Client: How does a small helical protein grip a surface that mixes acids, arginines and exposed nonpolar patches? That is the problem posed by this site on a HAD family phosphatase from Eubacteriales.

The target sequence is: MKYKAVIFDLDGTLLDSMKVWEQVDRDFLLRRGLPFTRDYTEAVSAMSFGEASRYTVERFRLSETPEELIREWSAMVSEEYAHRIALKPGARECLRFLRARGIALGVATALSKDLYGPSLRNNGIYGLFGAFASVTETVRGKGFPDVYLLCAERLGVSPGSCLVFEDVLPGLRGAKAAGMDAVGVYDAGSGLSEEDARSVADGYVRSLAEVTEPEFFNRFL

The starting minibinder, 63 residues long, is: DRRRRLRRRALRRAAPRARQNFPPDDPELQAFERALDAGDDRAALRYLRRLFRGQFRLLEPDD

Modelled complex:
Amino acid sequence: MKYKAVIFDLDGTLLDSMKVWEQVDRDFLLRRGLPFTRDYTEAVSAMSFGEASRYTVERFRLSETPEELIREWSAMVSEEYAHRIALKPGARECLRFLRARGIALGVATALSKDLYGPSLRNNGIYGLFGAFASVTETVRGKGFPDVYLLCAERLGVSPGSCLVFEDVLPGLRGAKAAGMDAVGVYDAGSGLSEEDARSVADGYVRSLAEVTEPEFFNRFL
Amino acid sequence: DRRRRLRRRALRRAAPRARQNFPPDDPELQAFERALDAGDDRAALRYLRRLFRGQFRLLEPDD
Repeated sequence: MKYKAVIFDLDGTLLDSMKVWEQVDRDFLLRRGLPFTRDYTEAVSAMSFGEASRYTVERFRLSETPEELIREWSAMVSEEYAHRIALKPGARECLRFLRARGIALGVATALSKDLYGPSLRNNGIYGLFGAFASVTETVRGKGFPDVYLLCAERLGVSPGSCLVFEDVLPGLRGAKAAGMDAVGVYDAGSGLSEEDARSVADGYVRSLAEVTEPEFFNRFL
Repeated sequence: DRRRRLRRRALRRAAPRARQNFPPDDPELQAFERALDAGDDRAALRYLRRLFRGQFRLLEPDD
């Protein structure tokens, strides 16, 4: 086989999770009878937890402290990952197909282990992976090769033997910088176009279900 | 106006974090920084969202 390993991103690639913060924000405000609006969403999109919590307290004149908001938001996000976020269509079938062909599986993610661990266990796929690497373990984020190289190292394979699936241009660039082949994955939340993906990466799929189809695996596998 | 000032401050504070996550020659990072320098907060926000896709809060909480 051409590749000894395949490395997957999580949010927007294996996990149908791109709406999680919109869901948390909506539920948080709705439970207080407060309006959920586009200008609120746009404002907090550039903010850290601390900044967003202070902004939200001030905007709605809440009696809660920013620390209380952060705790509530963190609990709500943890619940979403642990119990509600599902796999994207075709993801489980893709993983099983690759394992059946003797290809090692890895994860390269921006999520902390506290979030990805419960999510992958709830979806019944945690045990399929031979290695996990998170940007919480690297100095630099996914626009750099670091997390992909760490995953390959933990899998015990050379970067040149790896194929990466990612749903955003910076992740595709990071994988290519690691010396790996990369395939872009469509996600409604990320909006990655085929044209943009092919300008950086080696291929593009609208669904991971395509990995099991002859056109894909004859070309890449 | 106060909300606008808070948003602009948040965008400026996001710039060092974006540089930590993306190489200086990344086209989306460069576009973000140009928009920020031009004072075009809506464009800067749009490029920042493309870089992080609304998951910025998961990467680094404020001290």

Consultant: It has to cover the nonpolar patches while finding partners for the charges it buries. Every structure and binding effect here is computed, and however believable, none is measured.

Client: The start is our working design, and each swap is in the binder. What about F22E with R53G? F22 lies against target G143 and P170, while R53 touches target M18 and V168 and pairs with D167.

Consultant: This variant is predicted to bind much more weakly, and it has no reliable pose. A charge on a nonpolar patch or the missing salt bridge could be responsible.

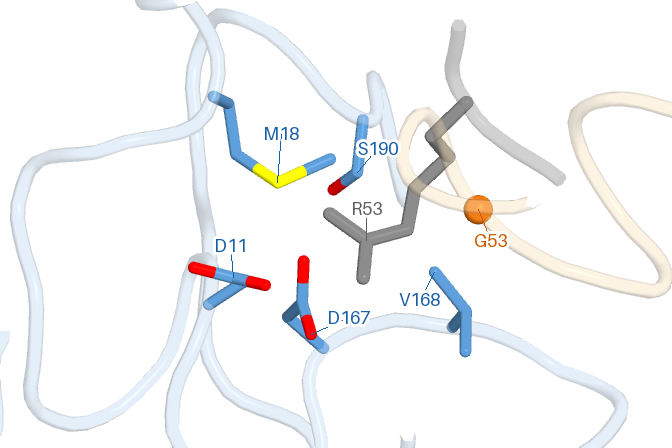
R53G near target M18, D167 and V168, with the old side chain gray, the new one orange and target residues blue. Here and below, any dashes link polar atoms that lie close in one sampled model; a bond that most other predictions lack is treated as absent in the text.

Client: And A10D with N21F? A10 rests on target M47, and N21 meets target G141 and makes a backbone hydrogen bond with G143.

Consultant: The predicted effect is strongly negative, with no trustworthy placement. Aspartate may suit the methionine poorly, or the ring may crowd the glycine-rich loop.

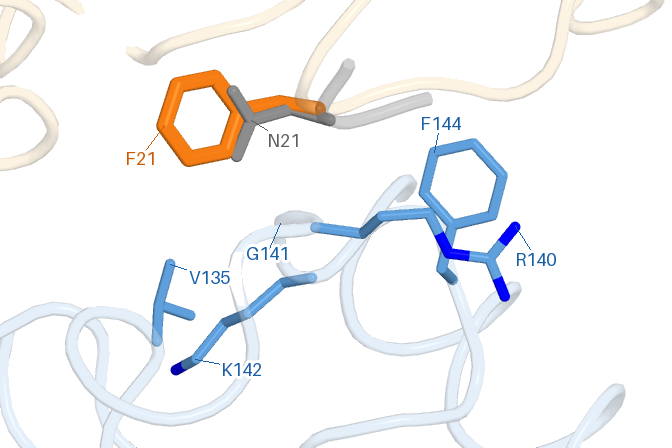
N21F beside target R140, G141, K142 and F144.

Client: P27Y with R49T? P27 leans on target R173, and R49 hydrogen-bonds to target S45.

Consultant: These are expected to reduce affinity sharply, and the binder's position becomes uncertain. Threonine may lack the reach, or the proline may help shape the start of helix 2.

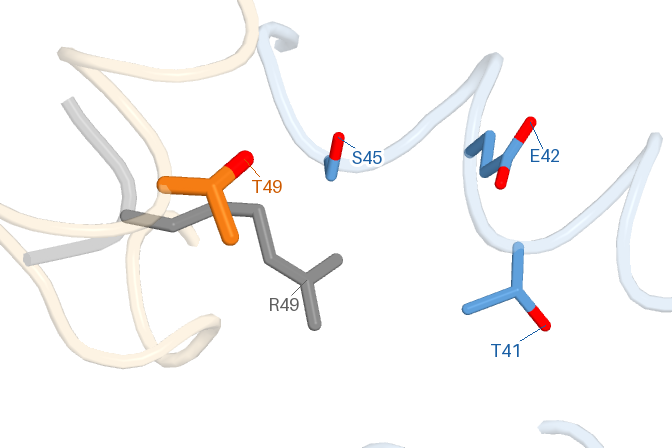
R49T near target T41, E42 and S45.

Client: Q20A with Q55I? Q20 hydrogen-bonds to the target backbone at V139 and G141, and Q55 sits against target D11.

Consultant: Predicted binding is essentially unchanged, so the working design stays. The pose shifts, leaving A20 grazing target R140, G141 and F144, and I55 grazing target A110 and V168. New hydrogen bonds from binder R2 to the target backbone may compensate.

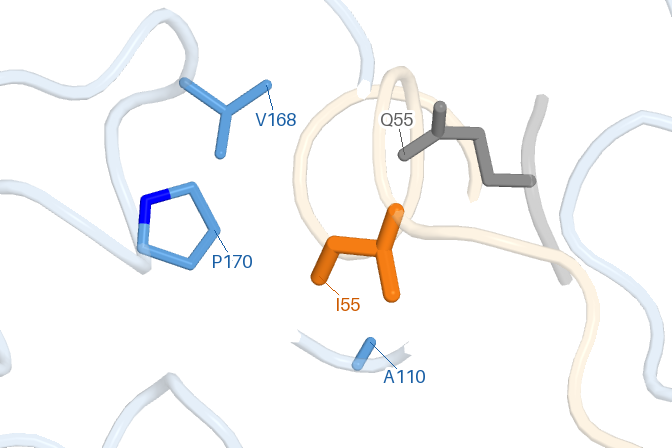
Q55I near target A110, V168 and P170, with the old binder laid onto the new pose.

Client: R53P with R57Y? R53 has its bridge to target D167, while R57 lies along target W21, S48 and F49 and pairs with D25.

Consultant: The variant is predicted to bind far worse, and no dependable pose emerges. Both swaps remove a charge that faced an acid, and proline may also distort the loop.

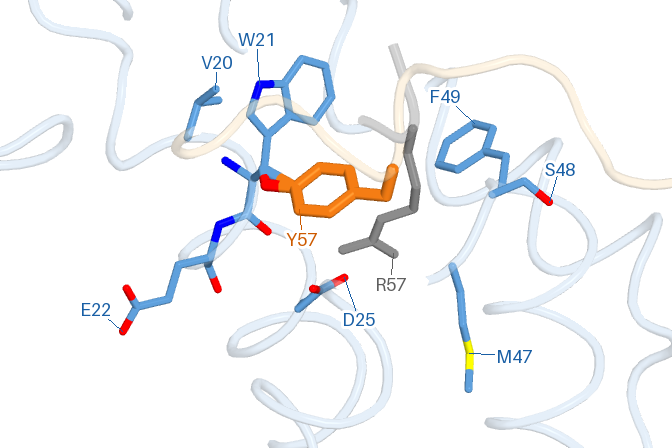
R57Y among target W21, D25, S48 and F49.

Client: A10G with D26Y? A10 touches target M47, and D26 forms a salt bridge with target R173.

Consultant: The predicted effect is negative. G10 only brushes target A46 and E51, while Y26 lies on target P170 and R173. That packing may not repay the lost bridge, and glycine can also loosen a helix.

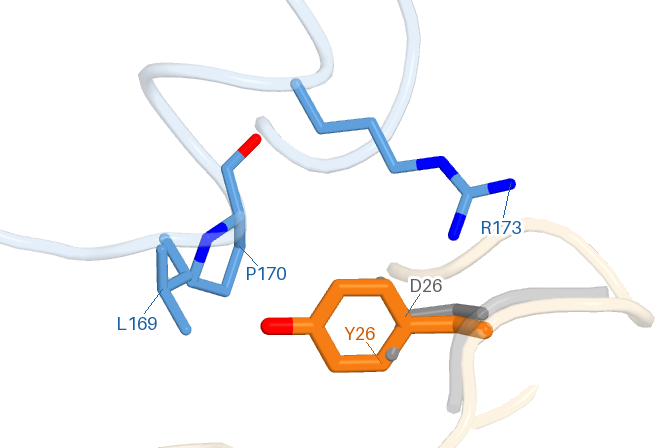
D26Y beside target L169, P170 and R173.

Client: R2L with L48M? R2 pairs with target E58, though close to R61, and L48 rests on target A46.

Consultant: This one is predicted to bind more weakly. L2 finds no lasting contact, M48 still meets target A46, and binder R53 loses its bridge. The missing charge pairs are a plausible cause.

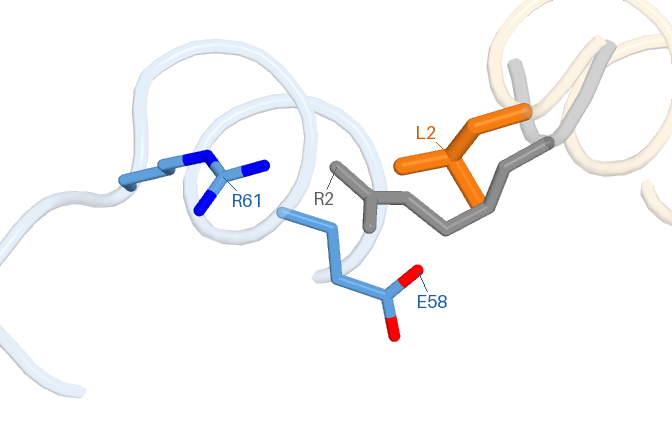
R2L near target E58 and R61.

Client: F22L with R53G? Again, F22 covers target G143 and P170, and R53 reaches target M18, D167 and V168.

Consultant: It is predicted to bind more tightly and becomes the working design. L22 stays on target P170, while G53 hardly touches anything. Binder R50 gains a bridge to target D196, and binder E28 meets target L169, although binder Q20 loses its hydrogen bonds.

Only position 22 separates this from the first variant, so leucine is favored over glutamate there, probably because the proline ring suits a nonpolar neighbor. Which swap brings the gain over the start is unresolved.

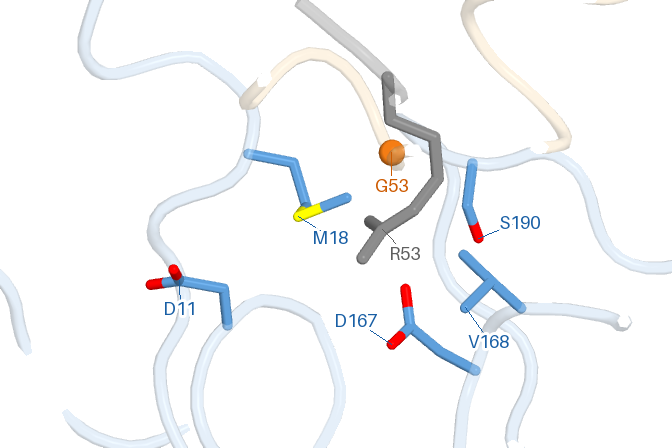
R53G near target D11, M18, D167, V168 and S190.

Client: From there, A10I with R13E? A10 sits on target M47, and R13 pairs with target E51.

Consultant: Expect reduced affinity. I10 spreads over target A43, A46 and M47, but binder L11 and L48 lose target A46. E13 pairs with target R54 while facing the like charge of E51. Crowding or repulsion could explain the result.

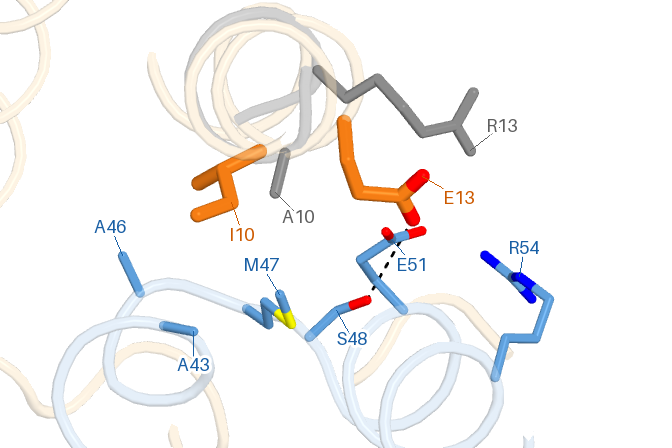
A10I and R13E near target A43, A46, M47, E51 and R54.

Client: P23L with L58Y? P23 fits against target G143 and F144, and L58 against target W21.

Consultant: The variant is predicted to bind worse. L23 keeps only target F144, while Y58 extends from target W21 to L111 and L115. Losing the proline's fit or rigidity may outweigh that added coverage.

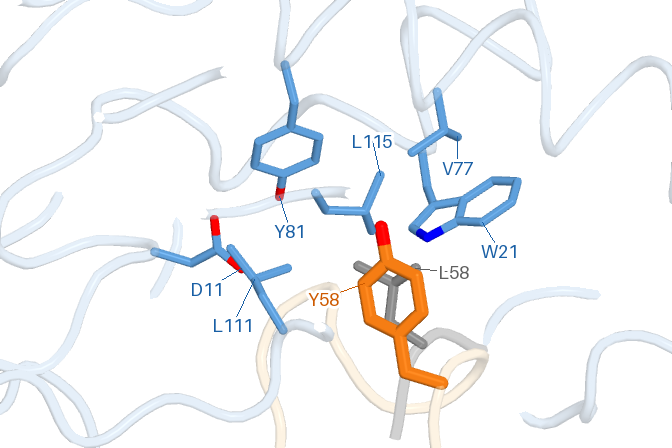
L58Y among target W21, Y81, L111 and L115.

Client: L6I with E60A? L6 lies on target Y55, and E60 just skims target S48.

Consultant: The predicted effect is positive, and both swaps enter the working design. I6 retains target Y55, A60 settles onto target S48, and binder R57 adds target V44 and A52. A small, uncharged residue may let the tail sit closer, though neither swap is tested alone.

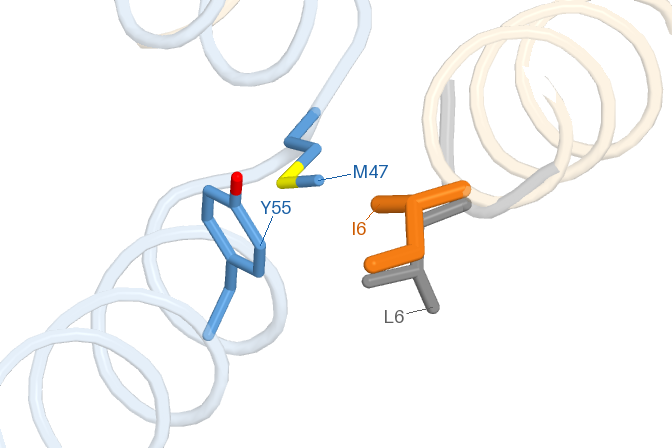
L6I beside target M47 and Y55.

Client: A14Y with D26K? A14 lightly touches target A46, and D26 bridges to target R173.

Consultant: Together they are expected to reduce affinity greatly. Y14 presses on target A46, and K26 puts a positive charge beside target R173. Binder R7 and R17 also lose their bridges to target E42 and E51. Repulsion at 26 fits the earlier tyrosine result, since both remove the acid, but bulk at 14 may contribute.

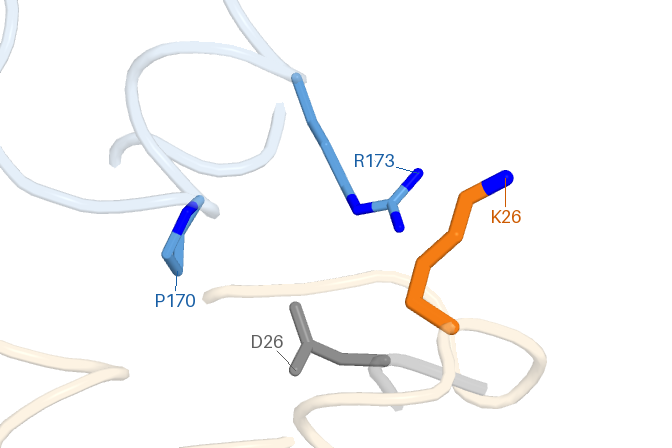
D26K beside target P170 and R173.

Client: N21Q with L59V? N21 now only skirts the target loop from G141 to F144, and L59 contacts target A110.

Consultant: This variant is predicted to bind better and takes over as the working design. Q21 remains peripheral, and V59 draws back from target A110. Binder Q55 gains a hydrogen bond to target W21, but other contacts disappear, so the contacts offer no clear explanation.

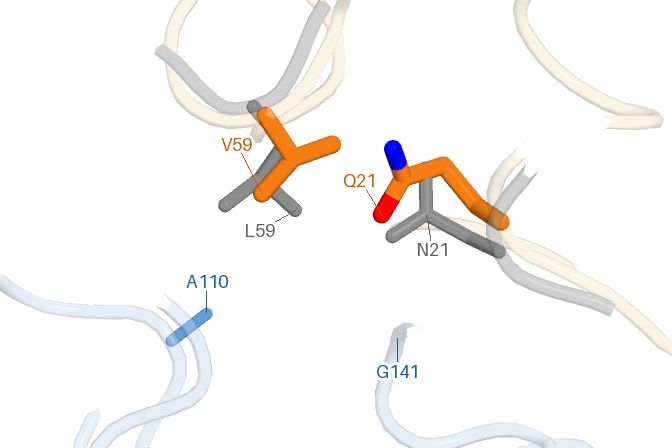
N21Q and L59V near target G141 and A110.

Client: L11M with P23F? L11 rests on target A46, and P23 on target G143 and F144.

Consultant: A large drop in affinity is predicted. M11 scarcely reaches target A46, F23 keeps only target F144, and binder Q55 loses its bond to target W21. Both replacements for P23 give up target G143, suggesting that proline fits this turn, although each comes with another swap.

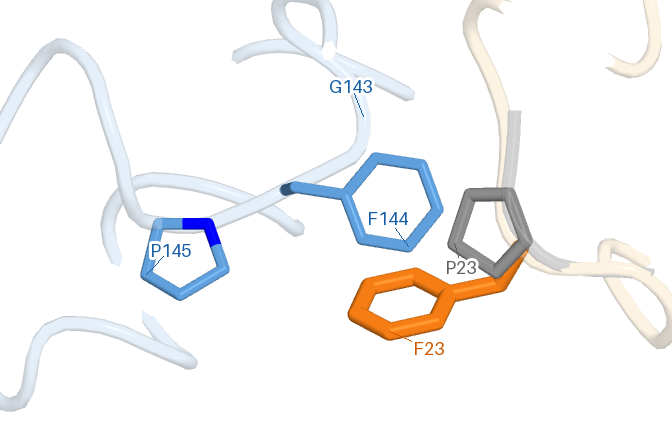
P23F beside target G143, F144 and P145.

Client: R57W with D62S? R57 touches target W21, F49 and A52 and pairs with D25. D62 hydrogen-bonds to target S48 and the G50 backbone.

Consultant: The variant is predicted to bind more weakly. W57 still meets target W21 and F49 but cannot form the salt bridge, and S62 loses the hydrogen bonds. Like tyrosine earlier, tryptophan probably does only part of arginine's job, though the change at 62 could also matter.

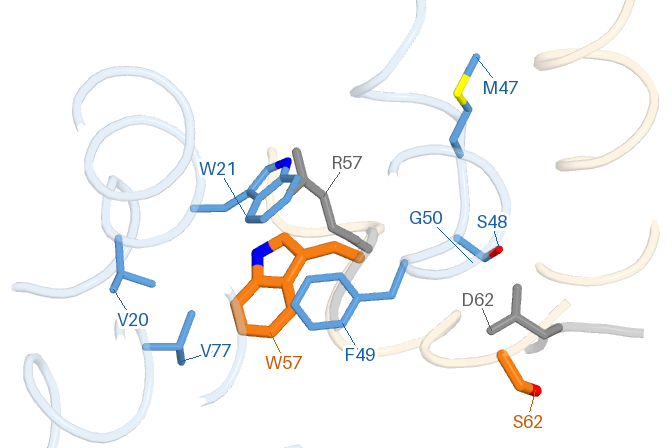
R57W and D62S near target W21, S48, F49 and G50.

Client: R3E with G53T? R3 pairs with target D39 while near R59, and G53 grazes target M18, V168 and S190.

Consultant: The predicted effect is negative. E3 now faces the like charge of target D39, and T53 makes only glancing contacts. Binder R50 loses target D196, and binder Q55 loses target M18. Repulsion or a less accommodating loop could be the cause.

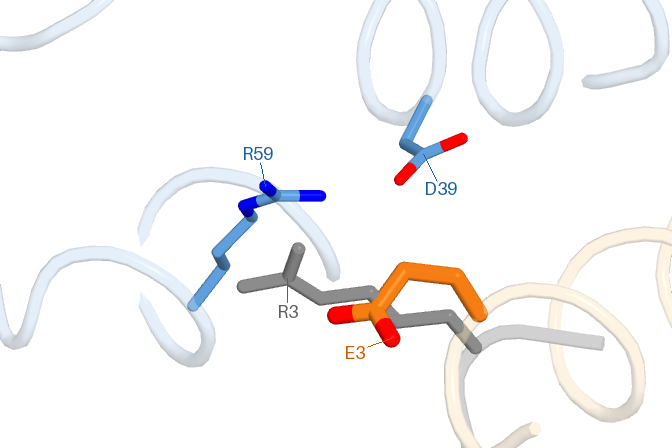
R3E near target D39 and R59.

Client: Q21L with Q55Y? Q21 skirts the target's glycine-rich loop. Q55 touches target M18 and hydrogen-bonds to W21 and the S17 backbone.

Consultant: The predicted effect is neutral, so the working design stands. L21 stays at the edge. Y55 hydrogen-bonds to target D11 and S17 and nestles against M18, V20 and W21, yet that richer contact brings no predicted gain for the pair.

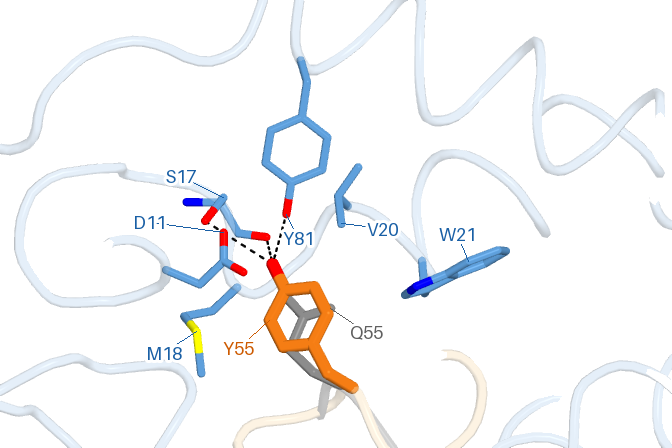
Q55Y among target D11, S17, M18, V20 and W21.

Client: Which design comes out best overall?

Consultant: The one carrying L6I, N21Q, F22L, R53G, L59V and E60A. It is predicted to bind far more tightly than the start, with a confidently modelled interface.

Its sequence is: DRRRRIRRRALRRAAPRARQQLPPDDPELQAFERALDAGDDRAALRYLRRLFGGQFRLVAPDD

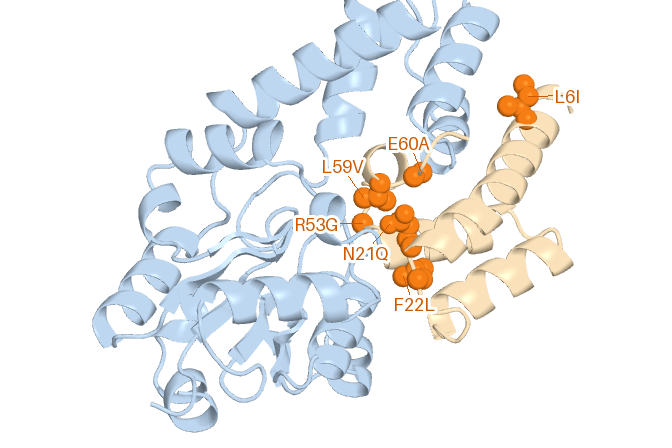
The final complex, with the target pale blue, the binder pale orange and side chains that differ from the start as orange spheres.

Client: So what does this target want from a binder?

Consultant: The predictions favor matched charges around compact nonpolar contacts, though paired swaps leave most individual roles inferred. Binder arginines at 3, 7, 13, 17 and 50 meet target D39, E42, E51 and D196, while binder acids at 26 and 28 meet target R173. Binder R57 both lines target W21 and F49 and pairs with D25.

For packing, they favor binder I6 on target Y55, A10 on M47, and L11, L48 and F56 around A46. Binder L22 covers target P170, and binder P23 fits target G143 and F144. In the binder's tail, they favor a flexible G53, a small A60, and hydrogen-bonding side chains at 55 and 62.

They argue against glutamate at binder position 22, reversed charges at 3, 13 or 26, larger residues at 23 and aromatics at 57. Extra contact alone is no sign of tighter predicted binding, particularly when it costs a salt bridge.